User: What surface does this nanobody cover on its target, a GP-PDE domain-containing protein from Gammaproteobacteria?

Target: MSKAPLTPPPGPLNADQLVAHRGWRNRYPENTLLAVNGAIDAGARHIEIDIQFTADAEVVVFHDRNLLRMCEVDLDIYSLSFADLRQFKVTSAQRLGSHDTDTHISSLREVGALVACHPDVTLYIEIKKDILDHFSSEQTLAALAEALPELRPRVVLISFDYAILHHAAALGWRVGPVLCEWHDLDTPTLFPANPDCLFLDREQIPLDARLDALPFNCVVYEIGSRDAALDWLARGAAKVETYYIGEMLMALED

Starting binder: QVQLVESGGGMVQPGGSLRLSCAASGFTFSDSAMSWVRRAPGKGPEWVSVITMSGNVTSYADSVEGRFTISRDNAKNTLYLQMNSLKPEDTALYYCARHGYSSGYRGMDYWGQGTQVTVSS

Predicted complex (target, then binder):
């Protein structure tokens, strides 16, 4: 006789199963102190941000290489000092319907200082490949350590660049690869040993794949609804990443 | 009080040139990045060009790149836009706009009243 399949019923959706993608992006401009603080206030325990560098090597919280999408000016961030960069307002007024949440670009040091005040929060920091066109992996990781004094145990470095994650892990950072291609799972040496998590694009996952069959705590990103989140958790995801952290947490309390 | 006053607009034929000026007062001009923005009839605002505080970095919208040149004179508190090879599509009200946050001051989109540029045969 065989045991019943070990597909547990979906557990309650809670804050430990959700990652706030660029903070609370649905309510605030992405990758800002407002978005990160908003996610924390809504009860988020896992928050993801993106980083870039300025020409003078300040670590800033920003997704794109160019300012056009978020600041409405066509400038390359790598051509600007931090002082010049801070002149440009971050807005999501087209999406949010007002300028009330317009703010400036934040440094990683500023976001780190905020997170340091909230000991239950884990910060996931995506290292963009763009950085490595301008700075070595050694320079990049040294700048991260300098910006985040005493925060390392609550930080997970994530990236599509597996090589910088190997370097980071060798320096004692917690790491989480972002999977480039599903077939990379066939070559486990691509990843650092014992990563904290693996970030997966929902569109790359085969329809019949069980994520709890993988030797990773899987985080599935770009999940936009409670129903989709529950479906991925039932397929063995450890967490889902969402722009809708506040809305999902409020719906859980209903 | 912050003032931005644009001048130098007018009527020109296609292929012509104009030079716009923006006189700034009431703030430290050299501490602010500046832009030109235009509003064509029946349309919303369109960003045209930006210049950093020192003037060392500039950028342009695709529609004007190669034809327009932004510059600033921090000693005279003046922003400029040199417009060459003008097209009828460049017809708009042109505004000088200030970027910039200071510590403790939320960014304000200060705009002048604009100067009209009309390009027609």
């Amino acid at each position: 006789m065989s045991k019943a399949p070990l597909t547990p019923p979906p557990g309650p959706l809670n804050a430990d199963q959700l990652v706030a993608h660029r903070g609370w992006r649905n309510r605030y401009p992405e990758n800002t102190l407002l978005a990160v603080n908003g996610a924390i206030d809504a009860g988020a325990r896992h928050i993801e941000i993106d980083i870039q560098f300025t020409a003078d090597a300040e670590v800033v919280v920003f997704h794109d290489r160019n300012l056009l999408r978020m600041c409405e000016v066509d400038l390359d961030i790598y051509s600007l000092s931090f002082a010049d960069l801070r002149q440009f307002k971050v807005t999501s007024a087209q999406r949010l319907g007002s300028h009330d949440t317009d703010t400036h670009i934040s440094s990683l040091r500023e976001v780190g200082a905020l997170v340091a005040c909230h000991p239950d929060v884990t910060l996931y920091i995506e290292i963009k490949k763009d950085i490595l066109d301008h700075f070595s992996s050694e320079q990049t990781l040294a700048a991260l350590a300098e910006a985040l004094p005493e925060l390392r145990p609550r930080v997970v470095l994530i990236s599509f660049d597996y090589a910088i994650l190997h370097h980071a892990a060798a320096l004692g950072w917690r790491v989480g690869p972002v999977l480039c291609e599903w077939h990379d799972l066939d070559t486990p040496t691509l990843f650092p040993a014992n990563p904290d998590c693996l970030f997966l694009d929902r569109e790359q996952i085969p329809l019949d794949a069980r994520l709890d069959a993988l030797p990773f705590n899987c985080v599935v990103y770009e999940i936009g609804s409670r129903d989709a989140a529950l479906d991925w958790l039932a397929r063995g995801a450890a967490k889902v990443e969402t722009y809708y952290i506040g809305e999902m947490l409020m719906a859980l309390e209903d | 009080q912050v003032q931005l006053v644009e001048s130098g607009g007018g009527m020109v034929q296609p292929g012509g040139s104009l030079r716009l000026s923006c006189a700034a007062s009431g703030f430290t001009f050299s501490d602010s990045a500046m832009s030109w923005v235009r509003r064509a009839p029946g349309k919303g605002p369109e960003w045209v060009s930006v210049i950093t505080m020192s003037g060392n970095v500039t950028s342009y919208a695709d529609s004007v790149e190669g034809r327009f040149t932004i510059s600033r004179d921090n000693a005279k508190n003046t922003l400029y836009l040199q417009m060459n090879s003008l097209k009828p599509e460049d017809t708009a009200l042109y505004y000088c706009a200030r970027h910039g946050y200071s510590s403790g001051y939320r960014g304000m989109d200060y705009w002048g009243q604009g100067t009209q540029v009309t390009v027609s045969s």

Reply: It covers a short helix bearing target Asp84 and Gln87, and neighbouring loops bearing Leu75, Phe88 and His104. All structures and outcomes here are computed predictions, not measurements. Numbering runs sequentially along each chain, not by an antibody scheme.

User: Binder Tyr101, in CDR3, lies against target Lys89, Thr103 and His104. Would you expect Tyr101 to Val to destabilise the complex?

Reply: No, stability likely stays about the same, so the start remains the working design. Valine touches only target Thr103, but a new contact between binder Ser103 and target His99 may compensate.

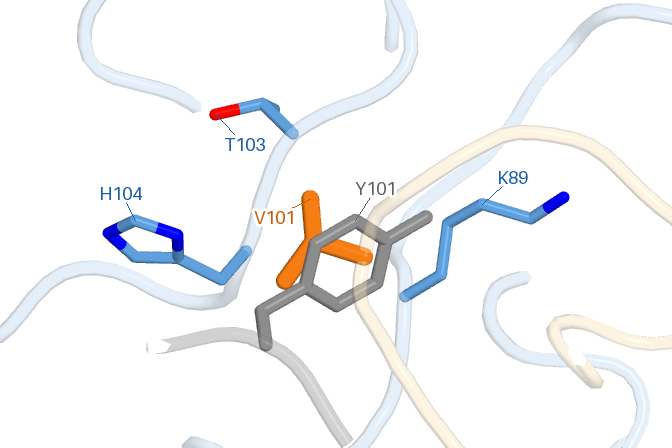
Binder Tyr101 (gray, overlaid on the new pose) to Val (orange), with target Lys89, Thr103 and His104 (blue). Only one of the repeated predictions is pictured each time, with dashes for its possible hydrogen bonds; the text goes by what most predictions agree on, which may be fewer bonds.

User: Binder Val50, in CDR2, rests on target Leu75 and Phe88. Does Val50 to Gly leave affinity intact?

Reply: No, predicted affinity drops sharply. No reliable pose emerges, probably because glycine leaves those hydrophobic side chains uncovered.

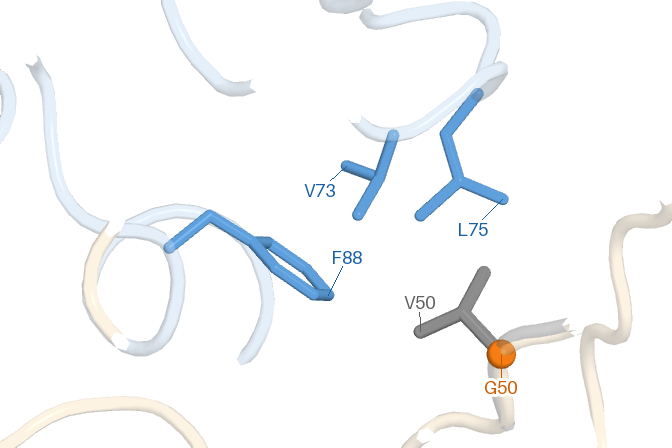
Binder Val50 to Gly, overlaid on the earlier pose, with target Val73, Leu75 and Phe88.

User: Binder Ser32, in CDR1, grazes target Gln87. With Ser32 to Gly, is binding tightened or loosened?

Reply: Loosened, by the look of the prediction. The binder's placement becomes uncertain. So faint a contact hardly explains that, though glycine may make the loop floppier.

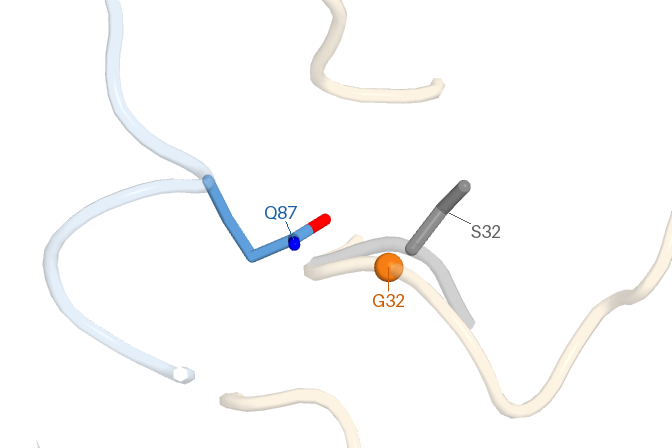
Binder Ser32 to Gly, with target Gln87.

User: Binder Gly100, in CDR3, also brushes target Gln87. Would Gly100 to Tyr destabilise the complex?

Reply: Yes, it is likely much destabilised. No dependable pose remains, suggesting there is no room for a ring.

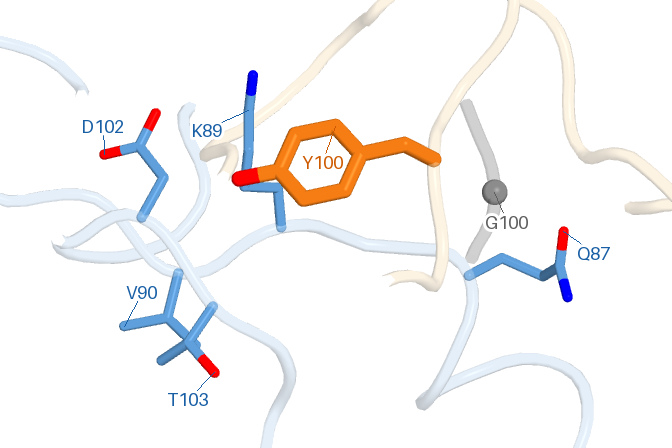
Binder Gly100 to Tyr, overlaid on the earlier pose, with target Gln87, Lys89 and Asp102.

User: Binder Ala33, in CDR1, sits against target Gln87 and Phe88. Does Ala33 to Val preserve affinity?

Reply: Predicted affinity actually increases, and this becomes the working design. Valine keeps both contacts, reaches target Asp84 and hydrogen-bonds to Gln87 through its backbone. Binder His99 also gains target Gln87, while binder Val57 loses target Leu80. The two extra methyl groups probably fill spare space beside the helix.

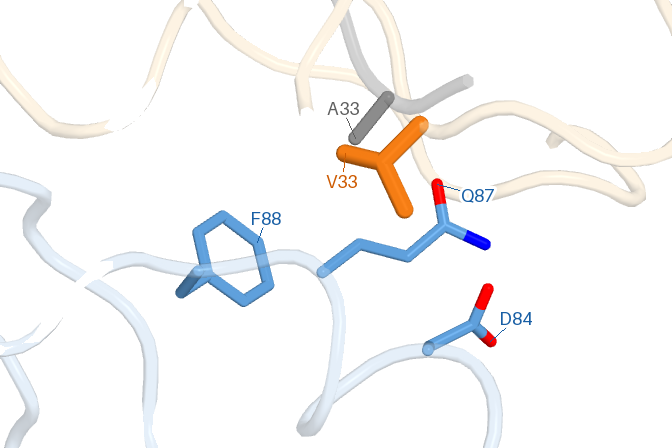
Binder Ala33 to Val, with target Asp84, Gln87 and Phe88.

User: Binder Tyr101 now hydrogen-bonds to target Arg86 and leans on His104. Does Tyr101 to Thr tighten or loosen binding?

Reply: Seemingly neither in the prediction, so tyrosine stays. Threonine's backbone hydrogen-bonds to target Lys89, perhaps offsetting the lost contacts.

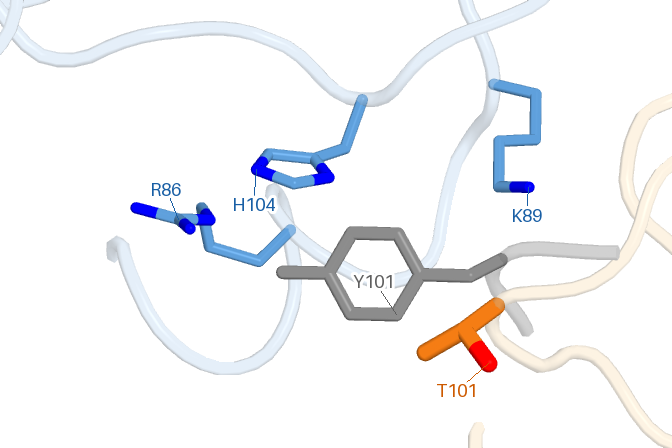
Binder Tyr101 to Thr, with target Arg86, Lys89 and His104.

User: Binder Val33 nestles among target Asp84, Gln87 and Phe88. Would you expect Val33 to Tyr to destabilise the complex?

Reply: Yes, likely severely. The binder has no convincing placement. The space that suits valine better than alanine appears too small for tyrosine.

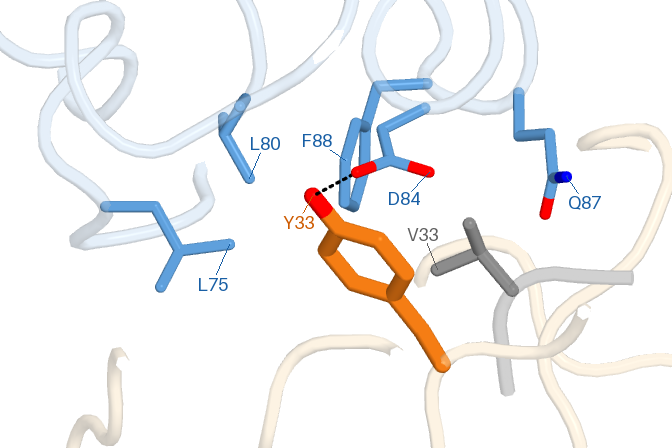
Binder Val33 to Tyr, with target Asp84, Gln87 and Phe88.

User: Binder Ser102, in CDR3, has no consistent target contact. Does Ser102 to His leave affinity intact?

Reply: No, modelled affinity drops. Histidine makes a backbone hydrogen bond to target Lys89, so the contacts do not explain the loss.

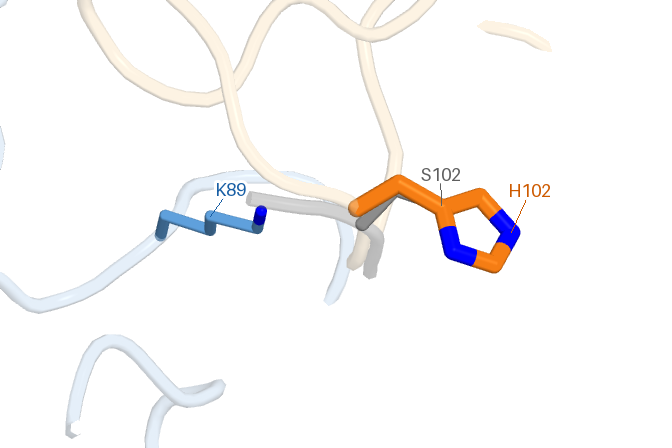
Binder Ser102 to His, with target Lys89.

User: Binder Arg106, in CDR3, just skims target Lys89. With Arg106 to His, is binding tightened or loosened?

Reply: Neither, as modelled, and the mutation is not kept. Histidine touches Lys89 just as lightly, and binder Val57 regains target Leu80. This position seems to contribute little in this design.

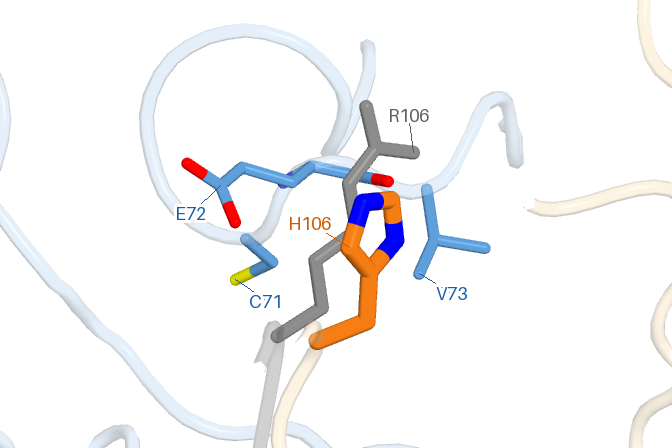
Binder Arg106 to His, with target Cys71, Glu72 and Val73.

User: Binder Met53, in CDR2, lies across target Ala83 and Asp84, its backbone hydrogen-bonded to Asp84. Would Met53 to Thr destabilise the complex?

Reply: No, the complex is likely stabilised, and Thr53 joins Val33 in the working design. Threonine touches target Asp84 and hydrogen-bonds to it. Contact with Ala83 goes, as does that between binder Trp47 and target Val73. A short side chain with a hydroxyl plausibly suits the carboxylate better than a long, greasy one.

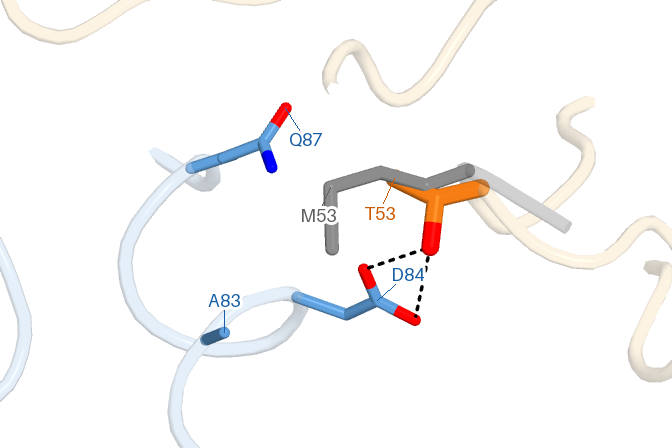
Binder Met53 to Thr, with target Ala83, Asp84 and Gln87.

User: Binder Thr52, in CDR2, also meets target Asp84. Does Thr52 to Tyr preserve affinity?

Reply: No, predicted affinity falls steeply. No trustworthy pose is found, probably because the ring crowds the target helix.

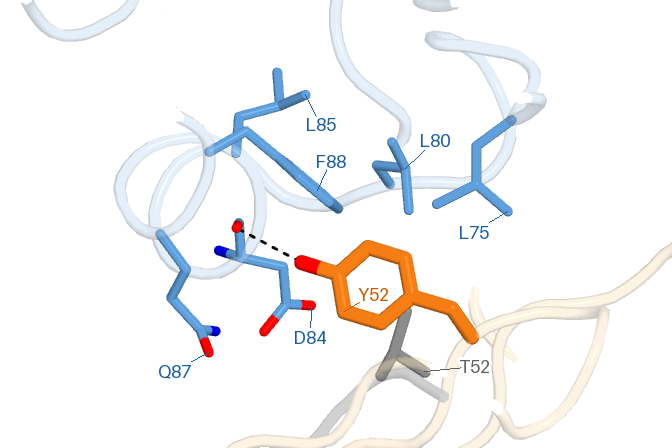
Binder Thr52 to Tyr, with target Leu80, Asp84 and Phe88.

User: Binder Val50 now contacts target Val73, Leu75 and Phe88. Does Val50 to Gln tighten or loosen binding?

Reply: It is predicted to loosen it greatly. The pose is again unresolved. Taken with the glycine round, this suggests the patch needs compact hydrophobic cover, which a longer, polar side chain cannot supply.

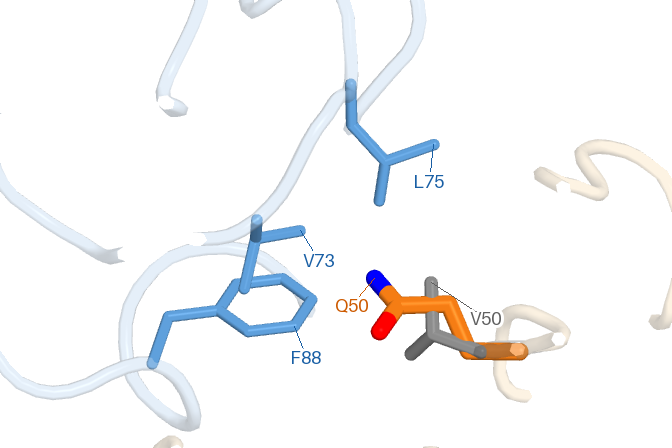
Binder Val50 to Gln, with target Val73, Leu75 and Phe88.

User: Binder Tyr101 now touches and hydrogen-bonds to target His104. Would Tyr101 to Val destabilise this version of the complex?

Reply: No, it is likely greatly stabilised, and Val101 enters the working design. Valine fits against target Asp102, Thr103 and His104, whereas in the first round it reached only Thr103 and made little difference. Binder Val33 and Thr53 may seat CDR3 so that a compact side chain fits this loop. Threonine, which was neutral here, was tried before Thr53 arrived.

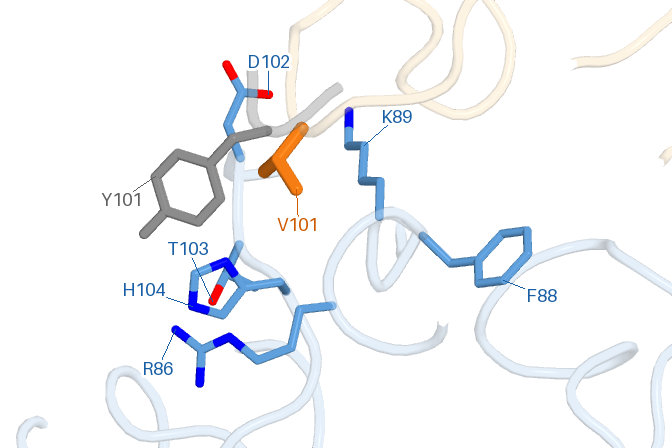
Binder Tyr101 to Val, with target Asp102, Thr103 and His104.

User: Binder Asp31, in CDR1, hydrogen-bonds through its backbone to target Gln87. Does Asp31 to Leu leave affinity intact?

Reply: No, computed affinity drops heavily. The backbone bond survives, but binder Val101 loses target Asp102. That hints at an indirect shift, without fully explaining so large a fall.

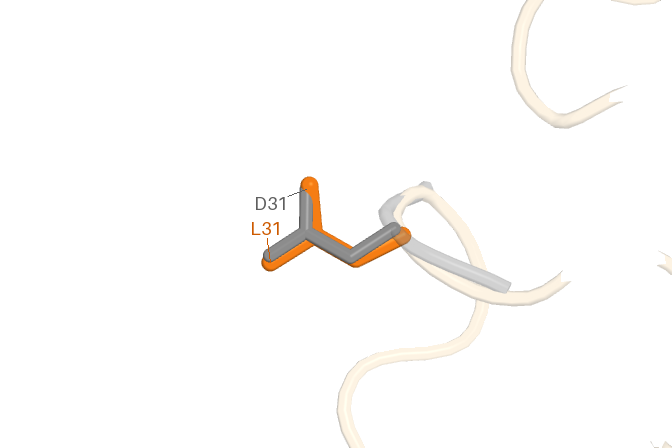
Binder Asp31 to Leu, with no target residue near enough to draw.

User: Which design is best overall?

Reply: The one combining Ala33 to Val, Met53 to Thr and Tyr101 to Val, which is predicted to bind far better than the start, in a confidently modelled pose.

Its sequence: QVQLVESGGGMVQPGGSLRLSCAASGFTFSDSVMSWVRRAPGKGPEWVSVITTSGNVTSYADSVEGRFTISRDNAKNTLYLQMNSLKPEDTALYYCARHGVSSGYRGMDYWGQGTQVTVSS

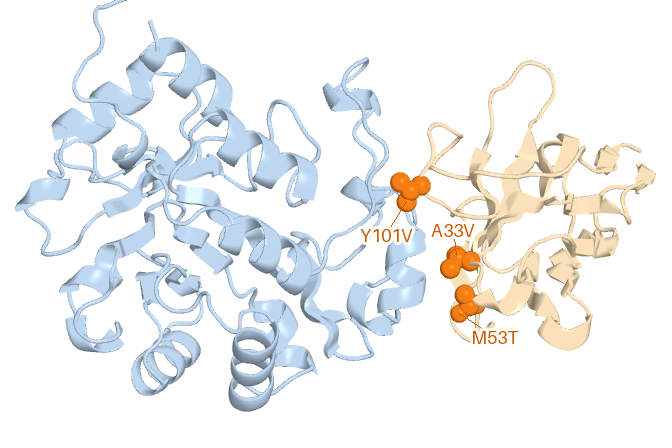
The final complex, with the target pale blue, the binder pale orange and the changed side chains as orange spheres.

User: What does this target want from a binder?

Reply: The predictions favor compact hydrophobic side chains at three binder positions: Val50 on target Val73, Leu75 and Phe88; Val33 beside target Asp84, Gln87 and Phe88; and, once Val33 and Thr53 are present, Val101 on the target loop from Asp102 to His104.

Around these, they favor hydrogen bonds: from binder Thr53 to target Asp84, from binder Ser59 to the backbone of target Asp74, and from the backbones of binder Asp31, Val33 and Gly100 to target Gln87.

In the binder, they argue against tyrosine at 33, 52 or 100, glycine or glutamine at 50, leucine at 31, glycine at 32 and histidine at 102.